The target is a DNA methylase, or possibly one domain of it, and the starting design is a 63-residue helical minibinder. The structures and binding effects described here all come from computation, and none has been measured.

Target sequence: MKRSPLFSEELGIALGRRNDREYFKWFLASLLFGARISATIAVHTYQAFARHHLLRPRRILDAGWDYLVNPIMREGGYVRYDGRKSTQVLRDCQFLLSEYRGSLSRLHERATDEEDLEAKLLAFYGVGPVTTNIFLRELRPCWAKADPEPLPMVLEAARAVGLDMDAFERKSVAFARIEAGLIRLHKEVR

Starting design: SEEEKKKLRKEAKEVYEEYKDRYPQVKIPYEKFEKFAKEFKSVRKVRAFLQFFIDFARALDDE

Modelled complex:
Amino acid sequence: MKRSPLFSEELGIALGRRNDREYFKWFLASLLFGARISATIAVHTYQAFARHHLLRPRRILDAGWDYLVNPIMREGGYVRYDGRKSTQVLRDCQFLLSEYRGSLSRLHERATDEEDLEAKLLAFYGVGPVTTNIFLRELRPCWAKADPEPLPMVLEAARAVGLDMDAFERKSVAFARIEAGLIRLHKEVR
Amino acid sequence: SEEEKKKLRKEAKEVYEEYKDRYPQVKIPYEKFEKFAKEFKSVRKVRAFLQFFIDFARALDDE
């Protein structure tokens, strides 16, 4: 079984390009992964957005709520709470456009420190600590202020295999990849 | 199957032995790592363990 080391890479998102288009793709994916649904449904739903060329905030807003519910959410298999998720996606796209001119780089630049960066993300509609962690942990190497605390499940998995996460630089690509690997291991062995 | 699990554990050990000197910041005792892998009751879980080790090695090579 072959897997990309980063979850963003599994979706074809190239955060290393350090541009707003890739950041938005990952933000959209993070909204879907942050929901209490299976990872498979989140992946399929993201892929539906991609197939319909809805990977920019203005295009998503122009598509509208009805189109997001059907066909987008339906194609992804996101049948439970599809209306609520569609509302969240639209409101968050509007918020990003209104407050940051559609640029997550601008959001990052305006953050004063790591704590303020997390606070700015929490200001998005329906974005909580889980979604914030998902989004920021794969941006560790790209965004100077992206340094979220590893989830307890990551630390538990590290302890179980004998890894000292403090031996690795938190801002490095390696840390982000090891963190992703521990998440995958945790899910497969539980 | 037990035979399939045994093959995957052997492969994991071979990968570790190949890369142990290339990861100076990692001091994972292979005995602890191998013991953890032997606790798994399914091929799926043993395969996940091997994949983690491969991904771990890949992550260190990207530094």
């Amino acid at each position: 079984m072959k897997r990309s080391p980063l979850f963003s890479e599994e979706l074809g998102i190239a955060l290393g390009r350090r541009n707003d288009r890739e950041y938005f793709k990952w933000f959209l994916a993070s909204l879907l992964f942050g929901a209490r649904i299976s990872a498979t449904i989140a992946v399929h739903t993201y892929q539906a957005f991609a197939r319909h060329h809805l990977l920019r905030p203005r295009r998503i807003l122009d598509a509208g709520w009805d189109y997001l519910v059907n066909p987008i959410m339906r194609e992804g298999g996101y049948v439970r709470y599809d209306g609520r998720k569609s509302t969240q996606v639209l409101r968050d796209c509007q918020f990003l456009l209104s407050e940051y001119r559609g640029s997550l780089s601008r959001l990052h630049e305006r953050a004063t420190d790591e704590e303020d960066l997390e606070a700015k993300l929490l200001a998005f509609y329906g974005v909580g600590p889980v979604t914030t962690n998902i989004f920021l942990r794969e941006l560790r190497p790209c965004w100077a202020k992206a340094d979220p605390e590893p989830l307890p499940m990551v630390l538990e998995a590290a302890r179980a295999v004998g890894l000292d996460m403090d031996a690795f630089e938190r801002k490095s690509v390696a840390f982000a990849r090891i963190e992703a690997g521990l998440i995958r291991l945790h899910k497969e062995v539980r | 199957s037990e035979e399939e699990k045994k093959k995957l554990r052997k492969e994991a050990k071979e990968v570790y032995e190949e890369y142990k000197d290339r990861y100076p910041q990692v001091k994972i005792p292979y005995e602890k790592f191998e013991k953890f892998a032997k606790e798994f009751k399914s091929v799926r879980k043993v395969r996940a363990f091997l994949q983690f080790f491969i991904d771990f090695a890949r992550a260190l090579d990207d530094e």

The binder sits against the target mainly through its second and third helices. From the third, Phe52 and Phe56 reach into a hydrophobic patch that includes the target's Val161, Leu163, Phe168, Ile178 and Leu185. On either side, the binder's Arg44 forms a salt bridge with the target's Glu188, and its Asp62 forms one with the target's Arg177. Each step modifies the best design so far, called the reference, which changes only when a variant beats it.

The first step is R44H, which, according to the structural model, decreases binding. The binder's Arg44, on the third helix, both pairs with the target's Glu188 and hydrogen bonds to its backbone. Histidine is shorter and mostly uncharged, but the variant cannot be placed with confidence, so the cause of the loss is unclear.

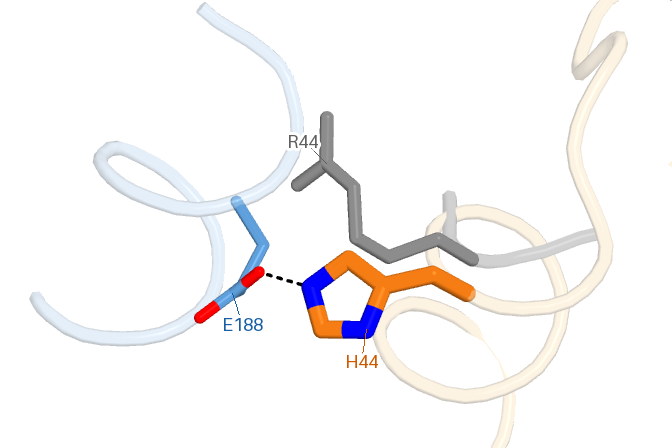
R44H beside the target's Glu188, with the old side chain in gray, the new one in orange and target residues in blue. Each close-up shows one of several predicted models, with close polar atoms joined by dashes; the text counts only contacts that most of the models share.

Once R44Q and K45Y are made together, the predicted interaction is undermined. The pair removes two positive charges from the binder, one facing the target's Glu188 and the other on a lysine lying against the target's Val189. No reliable pose emerges, and either substitution could be responsible.

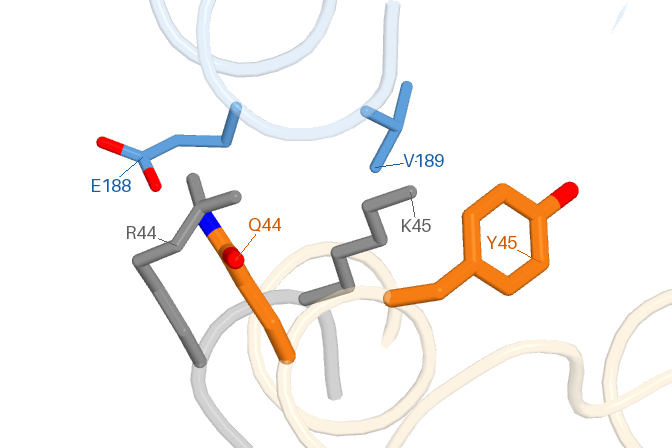
R44Q and K45Y with the target's Glu188 and Val189.

With F56Y introduced, the computed affinity falls. The binder's Phe56 rests on the target's Leu163, Phe168 and Ile178. Tyrosine adds only a hydroxyl, which may be hard to accommodate among such nonpolar neighbors, though the variant's position is too uncertain to confirm this.

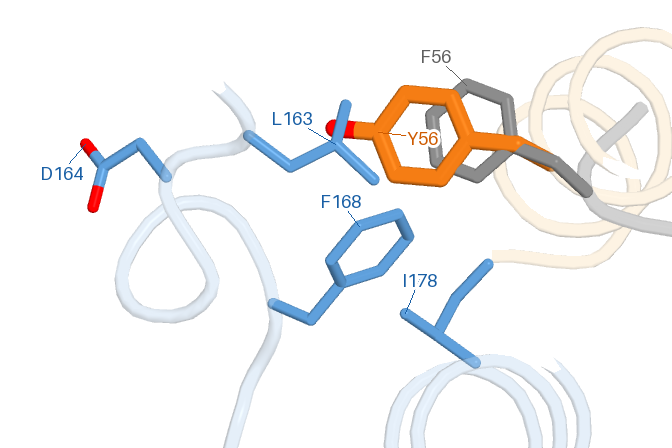
F56Y among the target's Leu163, Asp164, Phe168 and Ile178.

The model has Q25L and F52W together decreasing binding. The binder's Gln25, on the second helix, touches the target's Phe168, while its Phe52 is surrounded by the target's Val161, Leu163, Gly181, Leu182 and Leu185. Tryptophan may be too bulky for that pocket, but with two substitutions and no dependable pose, this is a guess.

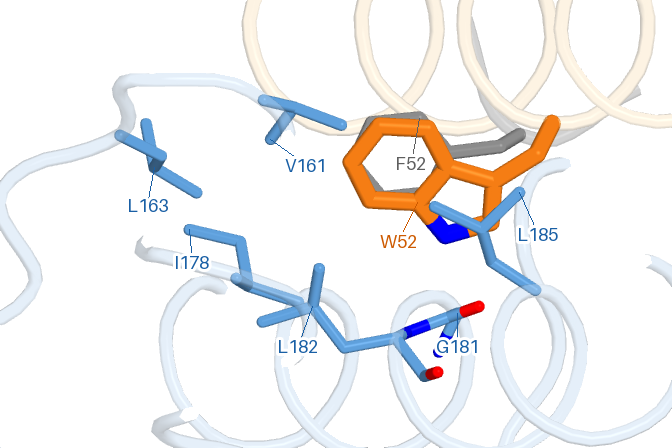
F52W with the target's Val161, Leu163, Ile178, Gly181, Leu182 and Leu185.

Once F49M is made, the modelled interaction is greatly strengthened. The binder's Phe49, on the third helix, only grazes the target's Leu185, whereas methionine settles against both Leu185 and Val161. A flexible hydrophobic chain probably follows this surface better than a rigid ring.

Elsewhere, the binder's Lys32 and Phe36 pick up the target's Val161 and Val189, respectively, and its Glu11 hydrogen bonds to the backbone of the target's Met1. The binder's Ala59 contact and Asp62 salt bridge with the target's Arg177 are lost. This variant becomes the reference.

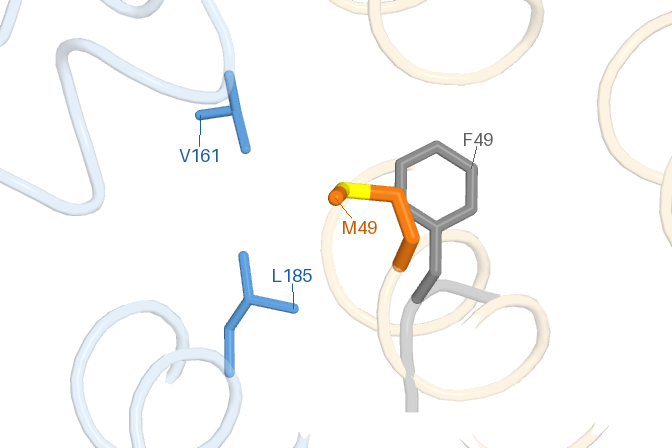
F49M beside the target's Val161 and Leu185.

With R44N and F52K introduced, predicted affinity drops sharply. Asparagine cannot form the salt bridge to the target's Glu188, and lysine puts a charge where the binder's Phe52 fills a hydrophobic pocket. Burying that charge would plausibly be costly, but the model finds no convincing placement and the two effects cannot be separated.

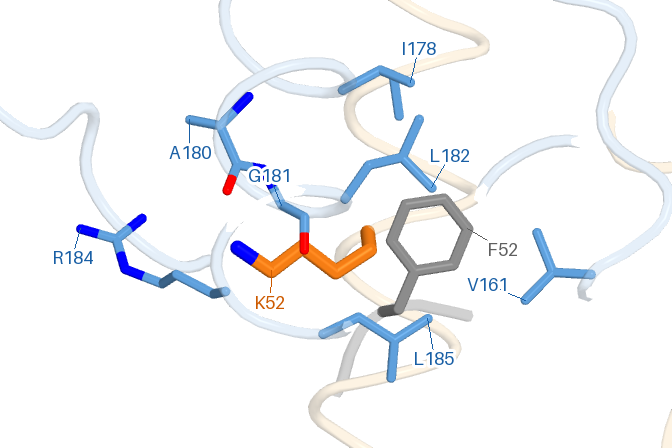
F52K laid onto the earlier design's pose, with target residues including Val161, Ile178, Leu182 and Leu185.

According to the model, D55T greatly decreases binding. In the reference, the binder's Asp55 lies against the target's Ser4 and hydrogen bonds to both its side chain and its backbone. Threonine lacks the carboxylate, and its branched shape is less suited to a helix. Either could matter, as the variant has no trustworthy pose to inspect.

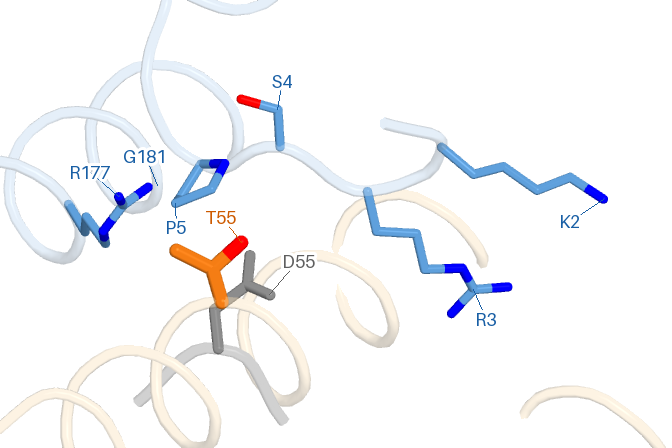
D55T with target residues including Arg3, Ser4, Pro5 and Arg177.

Once P29V and D62Y are made, the predicted interaction is much stronger. On the binder's second helix, Pro29 only brushes the target's Val161 and Gly162, while valine sits against the target's Leu163. Near the end of the third helix, Asp62 gives up its current salt bridge, to the target's Arg3, and tyrosine lies against the target's Val173 and Arg177.

The target's Arg3 now pairs with the binder's Asp55 and touches its Gln51, while contacts with the target's Met1 disappear. Both new side chains add packing, so the gain may be shared, and both enter the reference.

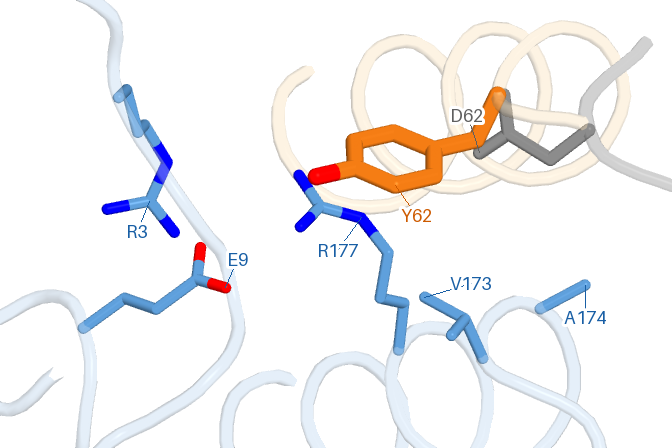
D62Y with the target's Arg3, Glu9, Val173, Ala174 and Arg177.

With K32A and E63L introduced, computed affinity rises. Alanine keeps the binder's contact with the target's Val161, letting go of Gly162. At the binder's tip, Glu63 hardly engages the target, while leucine rests on the target's Ala174. The binder's Tyr62 also reaches Ala174, and its Ala59 shifts from the target's Arg177 to Ile178. Shedding charges beside nonpolar surface may explain the improvement, and the pair is carried forward.

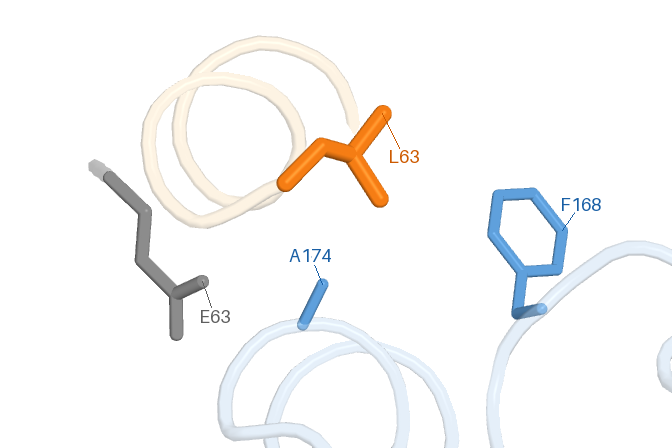
E63L with the target's Phe168 and Ala174, the old binder laid onto the new pose.

The structural model has F52A and Y62F decreasing binding by a wide margin. Alanine would leave most of the pocket around the binder's position 52 empty, while phenylalanine keeps the ring that lies along the target's Val173, Ala174 and Arg177. The cavity is the likelier culprit, though neither substitution is tested alone and the pose is unresolved.

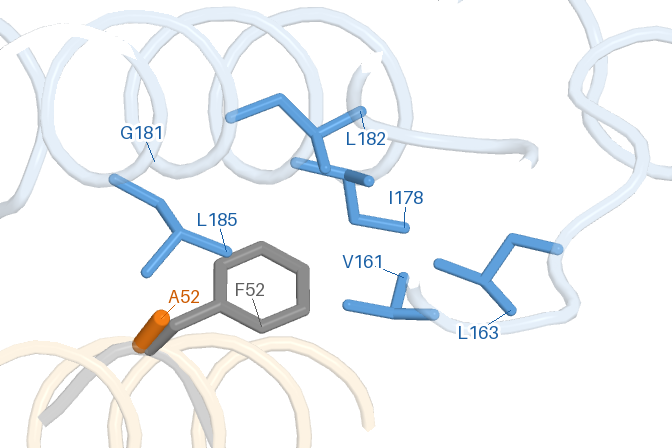
F52A laid onto the earlier design's pose, with target residues including Val161, Leu163, Leu182 and Leu185.

Once V29S and F52H are made, the modelled interaction is severely undermined, and the binder adopts a different pose. Its Ser29 has no lasting contact where valine meets the target's Leu163, and its His52 lies against the target's Glu188, outside the hydrophobic pocket. More polar side chains at these two sites seem unable to hold the original arrangement.

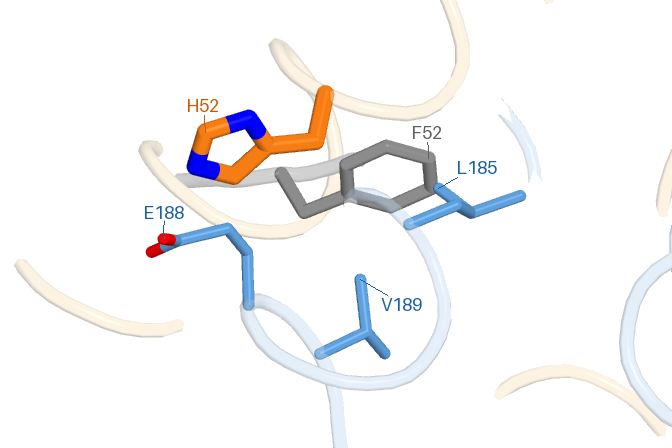
F52H with the target's Leu185, Glu188 and Val189, the old binder laid onto the new pose.

With K45E and L63F introduced, predicted affinity falls steeply. The binder's Glu45 still touches the target's Val189, but brings a negative charge near the target's Glu188. The binder's Phe63 fails to keep leucine's hold on the target's Ala174, and its Tyr62 loses that contact too, while its Ala59 slips from the target's Ile178 back to Arg177. Charge repulsion, a loosened tip or both could account for the loss.

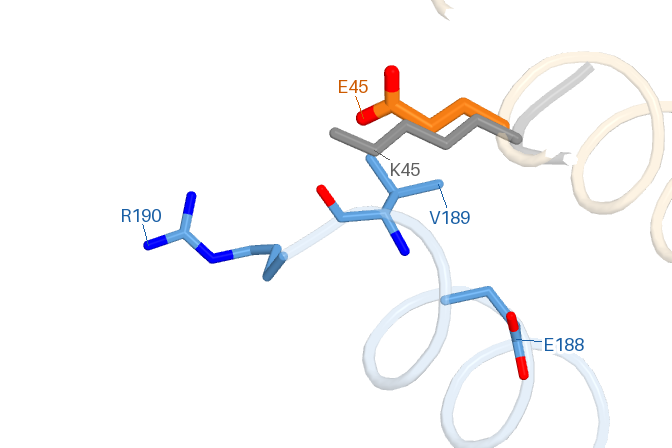
K45E with the target's Glu188, Val189 and Arg190.

According to the model, Q51N and F52N greatly decrease binding. The binder's Gln51, which lies against the target's Arg3, is shortened, and the ring of its Phe52 gives way to a small polar amide. The variant cannot be docked reliably, though a poorly filled hydrophobic pocket is again a plausible cause.

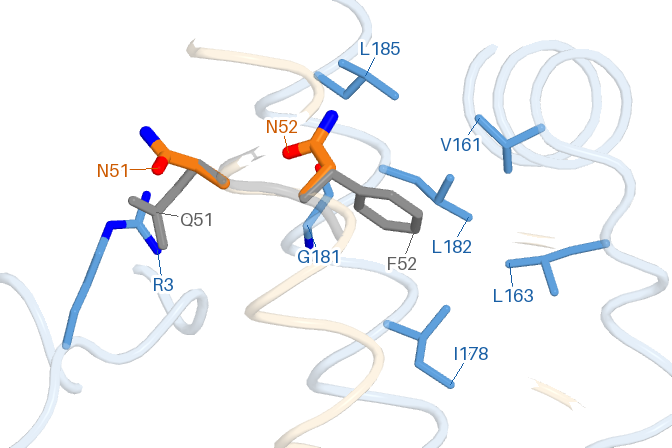
Q51N and F52N laid onto the earlier design's pose, with target residues including Arg3, Val161, Leu163 and Leu185.

Once R44K and L63M are made, the predicted interaction is about as strong as in the reference. The binder's Lys44 only skims the target's Glu188, without arginine's salt bridge or hydrogen bond, and its Met63 touches the target's Phe168 in place of Ala174. The substitutions may each be tolerated or may offset one another, and neither is kept.

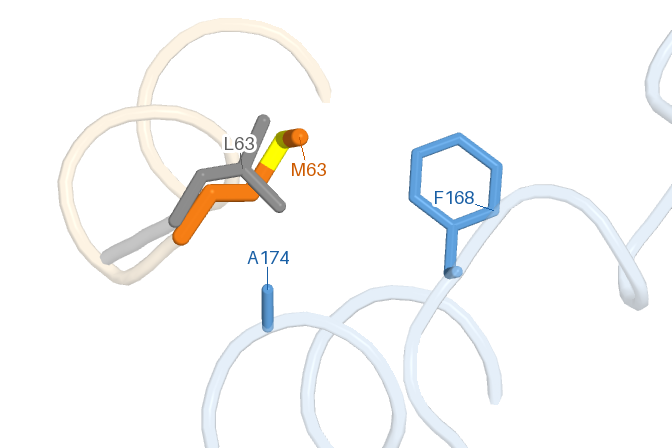
L63M with the target's Phe168 and Ala174.

With K6E and R58Q introduced, computed affinity holds roughly steady. The binder's position 6, on the first helix, has no persistent target contact as either lysine or glutamate. Its Arg58 by now only grazes the target's Arg3, so glutamine gives up little by losing touch. The reference stays as it is.

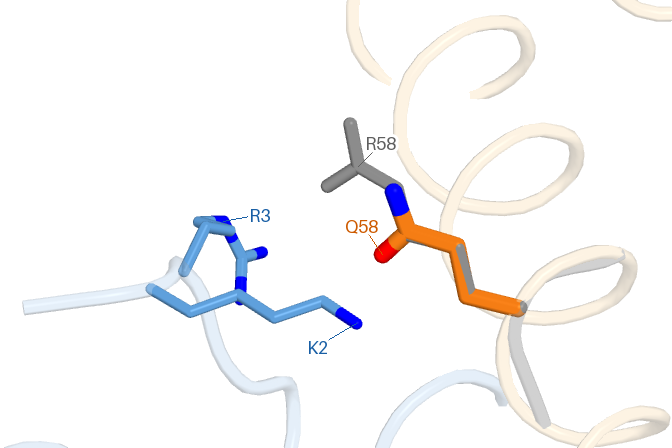
R58Q near the target's Lys2 and Arg3.

The model has A32G and A59F sharply decreasing binding. Glycine weakens the binder's contact with the target's Val161 and may destabilize the second helix. The binder's Ala59 tucks against the target's Ile178, whereas phenylalanine lies on the target's Pro5 and Arg177. Meanwhile the binder's Asp55 loses the target's Pro5, and its Tyr62 loses the target's Val173 and Ala174. The ring may be displacing its neighbors, although the glycine could share the blame.

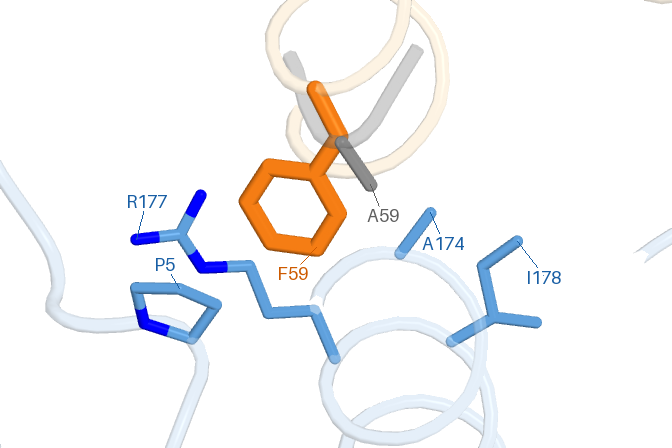
A59F with the target's Pro5, Ala174, Arg177 and Ile178.

Once R44I is made, the modelled interaction is roughly preserved, and the reference is unchanged. Isoleucine makes only glancing contact with the target's Glu188, so arginine's salt bridge and hydrogen bond appear dispensable in this design. The contacts do not explain why histidine fares worse here, though it was tried in the starting design.

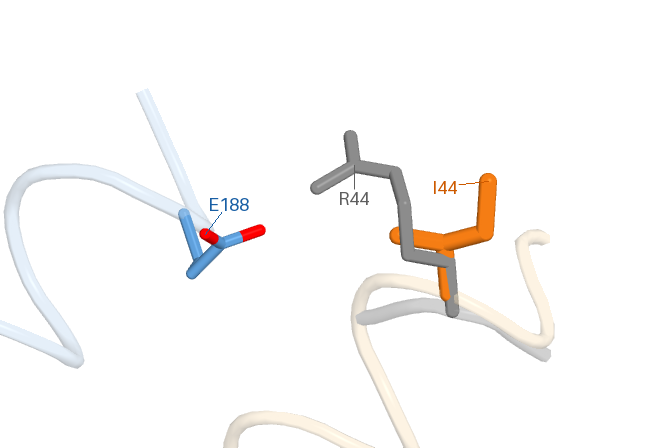
R44I beside the target's Glu188.

The best design overall carries P29V, K32A, F49M, D62Y and E63L. It is predicted to bind far better than the start, and its interface is modelled with confidence.

Final design: SEEEKKKLRKEAKEVYEEYKDRYPQVKIVYEAFEKFAKEFKSVRKVRAMLQFFIDFARALDYL

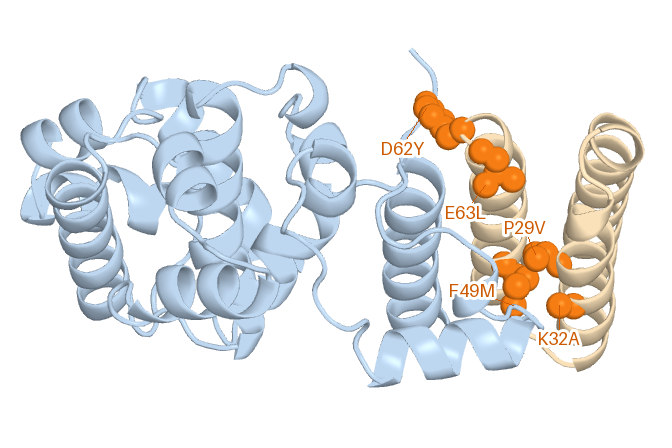
The whole final complex, with the target in pale blue, the binder in pale orange and the side chains that differ from the start as orange spheres.

For this target, the predictions favor a closely fitted hydrophobic center. The binder's Phe52 fills the pocket formed by the target's Val161, Leu163, Gly181, Leu182 and Leu185, and its Phe56 covers the target's Leu163, Phe168 and Ile178. Every variant replacing Phe52 fares worse, though each also carries another substitution. The clearest single gain comes from flexible methionine at the binder's position 49, against the target's Val161 and Leu185.

Around that center, the predictions favor valine at binder position 29, alanine at 32 and 59, and Tyr62 and Leu63 over the target's Val173, Ala174 and Arg177, all on evidence from paired substitutions. The binder's Asp55, facing the target's Arg3, is the polar residue most clearly worth keeping, while positions 6, 44 and 58 appear more forgiving in the final design. The models argue against tyrosine at 56, threonine at 55, and polar, tiny or oversized side chains at 52. More tentatively, they disfavor serine at 29, glycine at 32, glutamate at 45 and phenylalanine at 59 or 63.